Target, Hpr-associated pyrophosphatase from Exiguobacterium: MINTILFDLDGTLIDTNPLILKSFEHTLSYYYPERTFTEAELLPFIGPTLEKSFSELNAKQWKEMVAFYRSYNIAMHDALVLEYPGVLDGLRRLKEQGYKMAIVTSKSRRVALKGIELFGLTSLFETIIAADDVTEEKPAVEPFEKAMALLGSTTDETIMVGDNDTDINGGKNAGLKTVAVGWAIKGRPYLEALEPDVIIDSMEHLSDWIEAQNGTAD

Starting nanobody, numbered sequentially along the chain: QWQLVESGGGLVQAGGSLRLSCTASGFTQSDKFAGWYRQTAGNEREWVALITPSGGTSYADSVKGRFTISRDNAKNTVYLQMNSLKPEDTAVYYCTAAELDEDEDRVTAYWGQGTPVTVSS

Modelled complex:
């Protein structure tokens, strides 16, 4: 029976995409003032490391561009990170239903905790596996295995919920059922190509799907 | 121990001017990004201005042409000159400094306590 849920943080539980997009826009407007970048042109920068993105764009100034980006990004974090409608209430319901829950994120622990504390998520999760806690990040199995070990859960009891290829492929690599969130910024065709076990449109949908998997839909 | 201390805020009539100061102690601000942010009654923090280590500047659209950010490295101080002030500029103004830690791919951020600015109509 599924009793354990692993969640990605960014783009899944909290909406960091406005912050990321605005940070890129802010940086590129300074370094490339003659160019206008649309949101569609900025989307490919979500996913790669800042070093990869900026070094490919500007081999001479990429370190300064990373610092420029991060100075804005950290300063504007609390102002530009948003809630997804219904996610916080849904997480509270899942906890009341007795699910063991953890966050598995590619962020450093310090930065992840900033977003978690901002939205009052701390008490809902038994553990957080951050970039600092692993040698190999998602889609490698290590983060998922560490989360399950800390929760005392098996692969058959555990699902992975996320918005990106590293979440879905990582969950599959770890032998978990995989759930993609329908509010992912890269869109539903992107998610469908990853072949998750389900794409959910709400936390209520997640709860209903788990109950159906367990055969307890009463 | 590091510190950023804002000063120069206060009450001013619309159309007036103020100069905010942000003095660093315990670190050198001249080799860092520095900036000004403001927070209004709506609790939304808003970026105002930024100056790069090389001296390049950037401004929010709402303040372009009216506000100027600058440095005095001998005094370890960043300034915000605010001209043609409007009631909408009423806020608590915060200065910040930031640098990239090249060995750990992270930014260390420093914040001041804030200085209130009130622009009366």
């Amino acid at each position: 029976m599924i009793n354990t849920i692993l969640f990605d943080l960014d783009g899944t539980l909290i909406d960091t995409n406005p912050l990321i997009l605005k940070s890129f826009e802010h940086t590129l407007s300074y370094y490339y003032p003659e160019r206008t970048f649309t949101e569609a042109e900025l989307l490919p920068f979500i996913g790669p490391t800042l070093e990869k993105s900026f070094s490919e764009l500007n081999a001479k100034q990429w370190k300064e561009m990373v610092a420029f980006y991060r100075s804005y990004n950290i300063a504007m974090h609390d102002a530009l990170v948003l809630e997804y409608p219904g996610v916080l209430d849904g997480l509270r319901r899942l906890k009341e239903q007795g699910y063991k829950m953890a966050i598995v994120t590619s962020k450093s622990r310090r930065v992840a905790l900033k977003g978690i504390e901002l939205f009052g998520l701390t008490s809902l999760f038994e553990t957080i596996i951050a970039a600092d806690d692993v040698t190999e990040e998602k889609p490698a199995v290590e983060p998922f295995e560490k989360a399950m070990a800390l929760l005392g859960s098996t692969t058959d009891e555990t699902i992975m919920v996320g918005d990106n290829d590293t979440d879905i492929n990582g969950g599959k690599n770890a032998g978990l059922k995989t759930v993609a969130v329908g509010w992912a910024i890269k869109g539903r065709p992107y998610l469908e190509a990853l072949e998750p076990d389900v794409i959910i449109d709400s936390m209520e949908h997640l709860s209903d799907w788990i109950e159906a998997q367990n055969g307890t839909a009463d | 121990q590091w510190q950023l201390v804002e000063s120069g805020g206060g009450l001013v009539q619309a159309g007036g001017s103020l100069r905010l100061s942000c003095t660093a102690s315990g670190f050198t601000q001249s080799d860092k990004f520095a900036g000004w942010y403001r927070q209004t009654a709506g609790n939304e923090r808003e970026w105002v201005a930024l100056i790069t280590p090389s001296g390049g500047t950037s401004y929010a659209d709402s303040v372009k042409g009216r506000f100027t950010i600058s440095r005095d490295n001998a005094k370890n101080t960043v300034y915000l000159q605010m001209n043609s002030l409007k009631p909408e500029d009423t806020a608590v103004y915060y200065c910040t400094a930031a640098e990239l830690d090249e060995d750990e791919d992270r930014v260390t951020a420093y914040w001041g306590q804030g200085t209130p600015v009130t622009v009366s109509s």

All structures and binding effects described here were predicted by computation, and none was measured in an experiment.

## Candidate 1: T52Y

Binder T52 in CDR2 became tyrosine. Its contacts were unknown, because the starting design could not be placed reliably on the target. The change was predicted to be deleterious and was dropped. Placement remained uncertain, so no contact explained the loss.

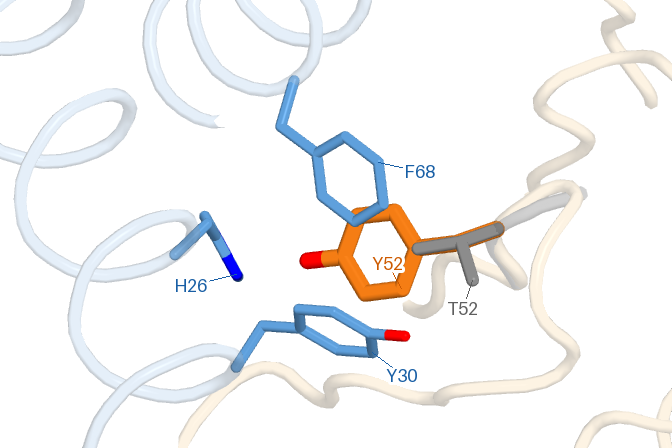
T52Y near target H26, Y30 and F68, with the old binder overlaid on the new pose (old side chain gray, new orange, target residues blue). Here and below, any dashes link polar atoms that lie close in one sampled model; the description keeps to bonds found in a majority of the models.

## Candidate 2: K32Y

Tyrosine replaced K32 in CDR1, whose partners were likewise undefined. Predicted binding was weaker than for the starting design. A charge had given way to an aromatic ring, but the complex was too uncertain to interpret.

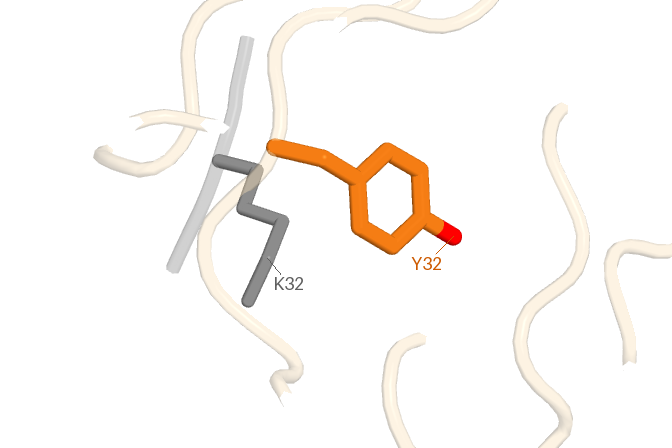
K32Y, with no target residue close enough to be drawn.

## Candidate 3: T57M

CDR2 residue T57, also without assignable contacts, became the longer, nonpolar methionine. This was computed to be unfavorable, and the starting design remained the incumbent. Again, no dependable binding mode emerged to suggest a cause.

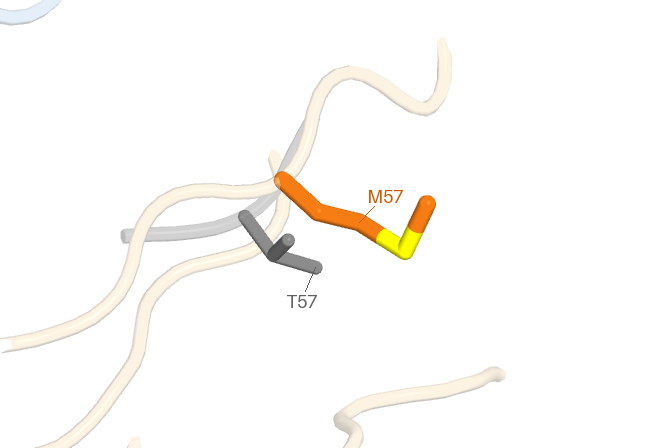
T57M, with no target residue within drawing range.

## Candidate 4: E104L

Leucine replaced the acidic E104 in CDR3, which had no established partners. The result was a predicted gain, and this candidate became the incumbent. The nanobody now adopted a defined pose, although L104 made no consistent target contact. Removing the charge or adding nonpolar surface may have helped, but the contacts did not settle this.

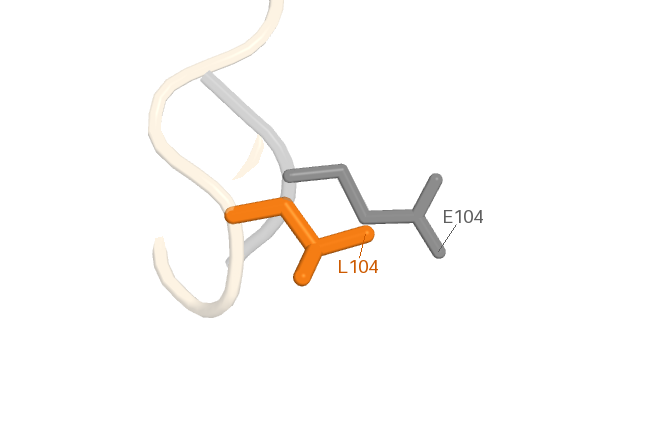
E104L, with no target residue near enough to show.

## Candidate 5: T52F

In the E104L incumbent, binder T52 rested against target F68. Changing it to phenylalanine produced a large predicted loss, and the pose became unreliable. Since tyrosine had also fared poorly here, the position probably lacked room for an aromatic ring.

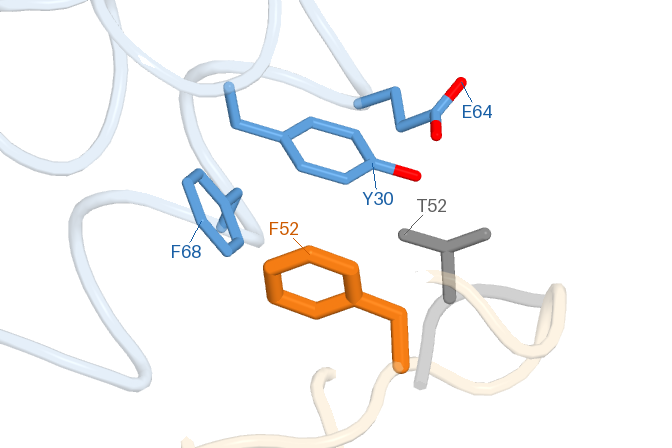
T52F with target Y30, E64 and F68.

## Candidate 6: P53T+L100K

CDR2 residue P53, which had no persistent contact, became threonine, and CDR3 residue L100, which lay against target A67, became lysine. The pair was predicted to be strongly deleterious. No clear pose remained. A charge beside the alanine methyl group or the loss of proline's rigidity could have been responsible, but neither was tested alone.

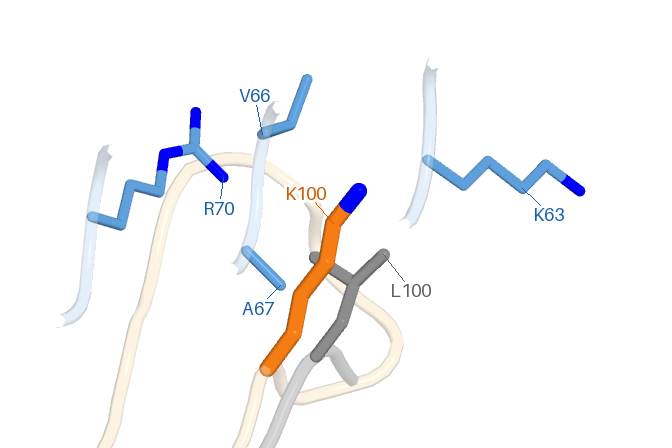
L100K with target K63, V66, A67 and R70.

## Candidate 7: L50R

Arginine replaced L50, a CDR2 residue in contact with target F68. Predicted binding was much weaker, and the nanobody could no longer be positioned with confidence. A long, charged side chain was probably a poor substitute for leucine against the nonpolar ring.

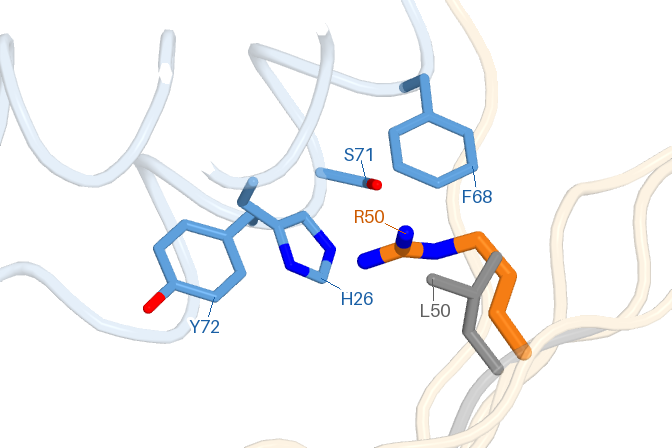
L50R with target H26, F68, S71 and Y72.

## Candidate 8: F33N+P53Y

F33 in CDR1, which covered target A67 and F68, became asparagine, while binder P53, without a regular partner, became tyrosine. The combination was computed to be highly unfavorable and left the binding mode unresolved. Losing the aromatic packing of F33 was a plausible cause, although P53Y may have contributed.

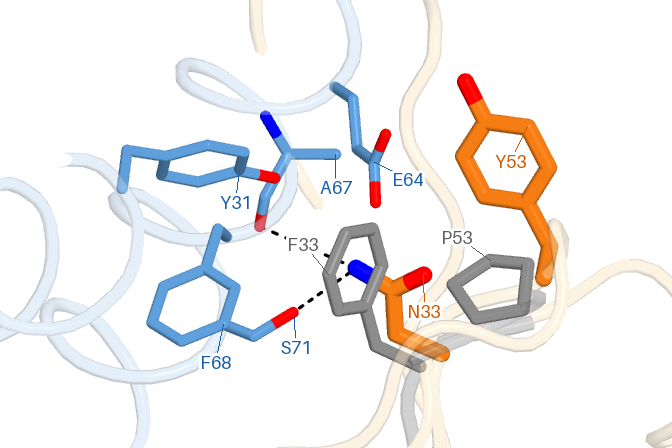
F33N+P53Y with target Y31, E64, A67, F68 and S71.

## Candidate 9: L100F

Binder L100, against target A67, became phenylalanine. A large predicted loss followed, with no trustworthy pose. Both side chains are hydrophobic, so the ring's bulk or shape was the likelier problem.

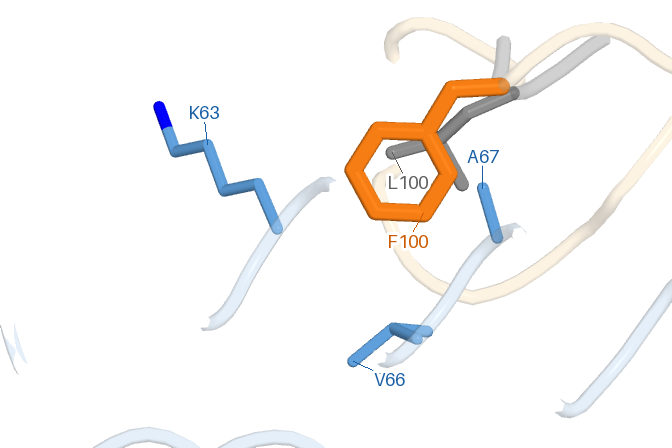
L100F with target K63, V66 and A67.

## Candidate 10: S54K

Lysine replaced S54 in CDR2, which only grazed target E64. The change was predicted to be neutral and was not retained. K54 formed a salt bridge with E64, and binder L100, L104 and R106 gained contacts with target V66, W62 and R110, respectively. The cost of desolvating and ordering the lysine may have offset these additions.

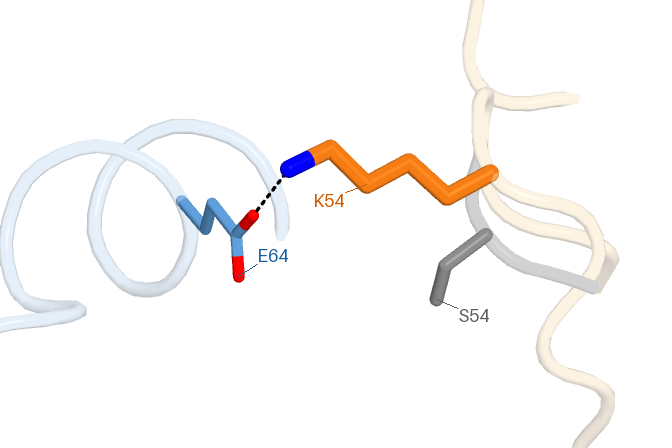
S54K with target E64.

## Candidate 11: L50I+D105L

Binder L50, against target F68, became isoleucine, and D105 in CDR3, whose backbone hydrogen-bonded to target R70, became leucine. Predicted binding was essentially unchanged, so the incumbent stayed. Both interactions persisted, presumably because isoleucine offered similar nonpolar surface and a backbone bond needs no particular side chain.

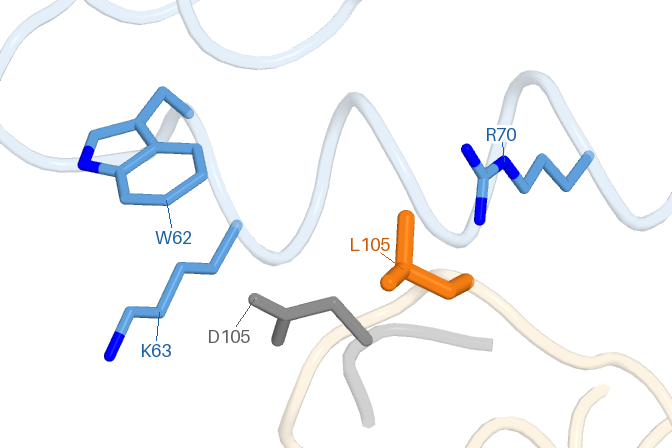
D105L with target W62, K63 and R70.

## Candidate 12: L100Y

Tyrosine replaced binder L100 at its contact with target A67. This was predicted to be deleterious, and the pose became uncertain. The result again suggested that rings fitted poorly here, though nothing in the contacts explained why tyrosine cost less than phenylalanine.

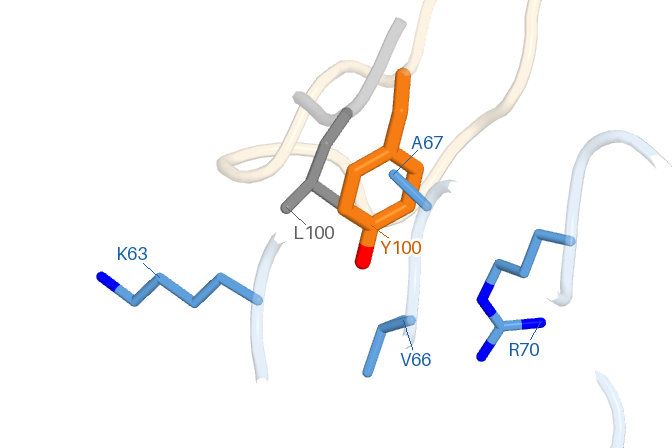
L100Y with target K63, V66, A67 and R70.

## Candidate 13: L100V

The same leucine, beside target A67, was shortened to valine. The change was computed to be favorable and joined E104L in the incumbent. V100 touched both A67 and R70 of the target. Binder L50 also reached target H26, and the backbone of binder V107 hydrogen-bonded to target R110. The compact side chain may have let CDR3 settle closer to the helix.

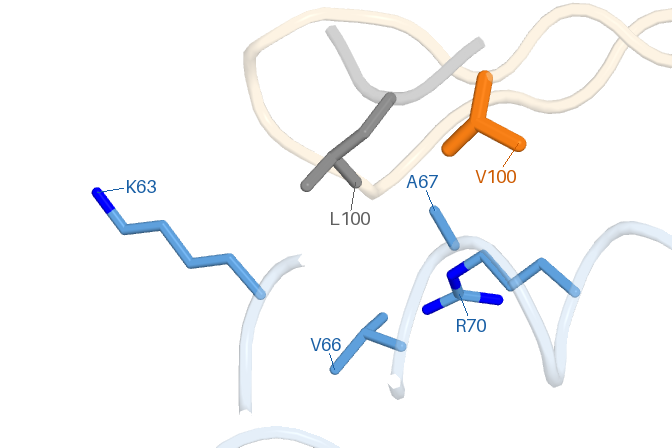
L100V with target K63, V66, A67 and R70.

## Candidate 14: V100I

Binder V100, in contact with target A67 and R70, became isoleucine. Predicted binding was weaker, and valine was kept. I100 retained A67 but lost R70. Both residues are β-branched, so valine's advantage probably depended on its smaller size.

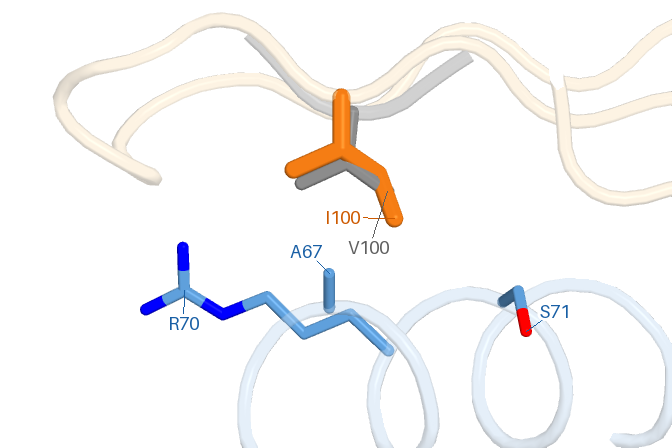
V100I with target A67, R70 and S71.

## Candidate 15: R106D+A109I

In CDR3, R106, which brushed target R110, became aspartate, and A109, which sat against target I74, became isoleucine. The pair was predicted to be beneficial, and both changes entered the incumbent. D106 formed a salt bridge with R110, I109 spanned target I74 and A75, and framework E44 met target A79. Replacing like charges with opposite ones and extending a hydrophobic contact were both plausible contributors, but their effects could not be separated.

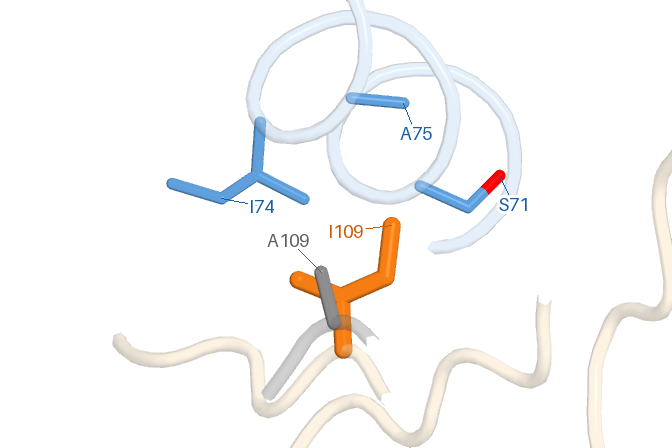
A109I with target S71, I74 and A75.

## Candidate 16: F33W+T57I

Binder F33, which now lay across target A67, F68 and S71, became tryptophan, and binder T57, in marginal contact with target Y30, became isoleucine. The outcome was a predicted loss, and neither change was kept. Both positions retained their partners. Binder D106 added packing against target R110, while framework E44 lost target A79. The larger ring may have shifted the nanobody, but T57I could not be excluded as the cause.

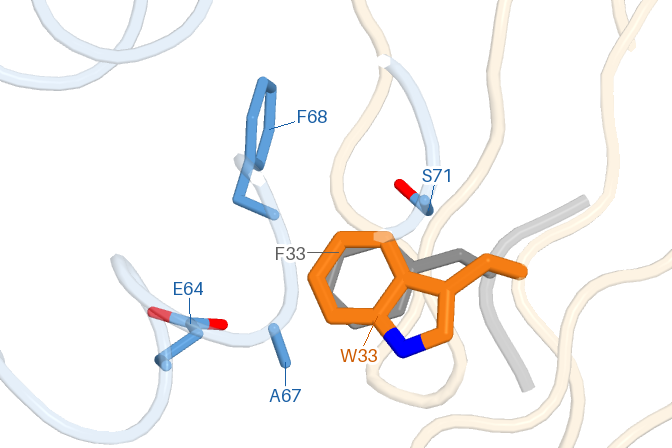
F33W with target E64, A67, F68 and S71.

## Candidate 17: D105E

Binder D105, now only lightly touching target R70, was lengthened to glutamate. The change was computed to be neutral, and the incumbent stood. E105 merely skimmed target R70 and S108, suggesting that this side chain contributed little.

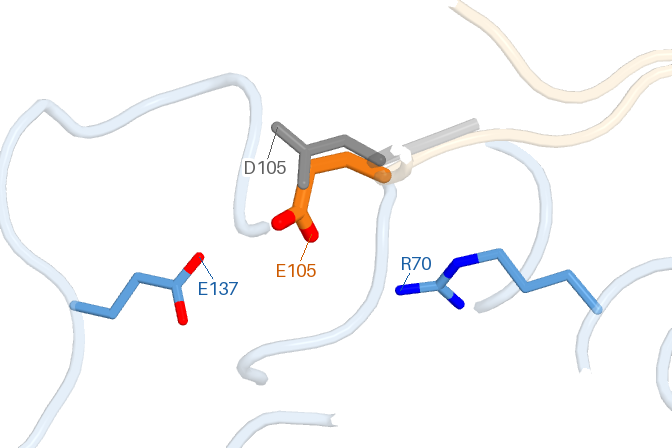
D105E with target R70 and E137.

## Final design and interface preferences

The best design was L100V+E104L+R106D+A109I. It had a confidently modelled interface and much stronger predicted binding than the starting nanobody.

Final sequence: QWQLVESGGGLVQAGGSLRLSCTASGFTQSDKFAGWYRQTAGNEREWVALITPSGGTSYADSVKGRFTISRDNAKNTVYLQMNSLKPEDTAVYYCTAAEVDEDLDDVTIYWGQGTPVTVSS

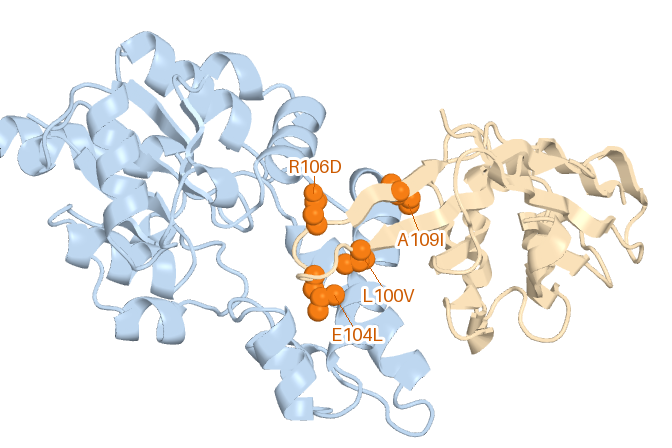
The final complex, with the target pale blue, the binder pale orange and side chains that differ from the start as orange spheres.

The predictions favored a largely nonpolar binder surface laid along the helical stretch from target W62 to A79. Binder F33, L50 and T52 surrounded target F68, and binder A98 met target S71. Framework residues, which were never varied, extended the interface: W47 lay against target H26 and Y72, while Y37, R45 and W111 gathered around target A75 and M76, with R45 hydrogen-bonding to the A75 backbone.

In CDR3, the preferred residues were a compact valine at 100, against target A67 and R70, and leucine over glutamate at 104. In the final model, L104 contacted target W62, K63 and V66, and its backbone bonded to target R70. Binder V107 covered target R70 and I74. An acid at 106, facing target R110, and a larger aliphatic residue at 109, over target I74 and A75, were favored as a pair.

The predictions also favored keeping an aliphatic residue at binder position 50, the small threonine at 52 and, on evidence from paired changes only, phenylalanine at 33. Positions 54 and 105 tolerated the substitutions tried, without benefit. The changes to avoid, as modelled, were arginine at 50, aromatic rings at 52 and side chains larger than valine at 100.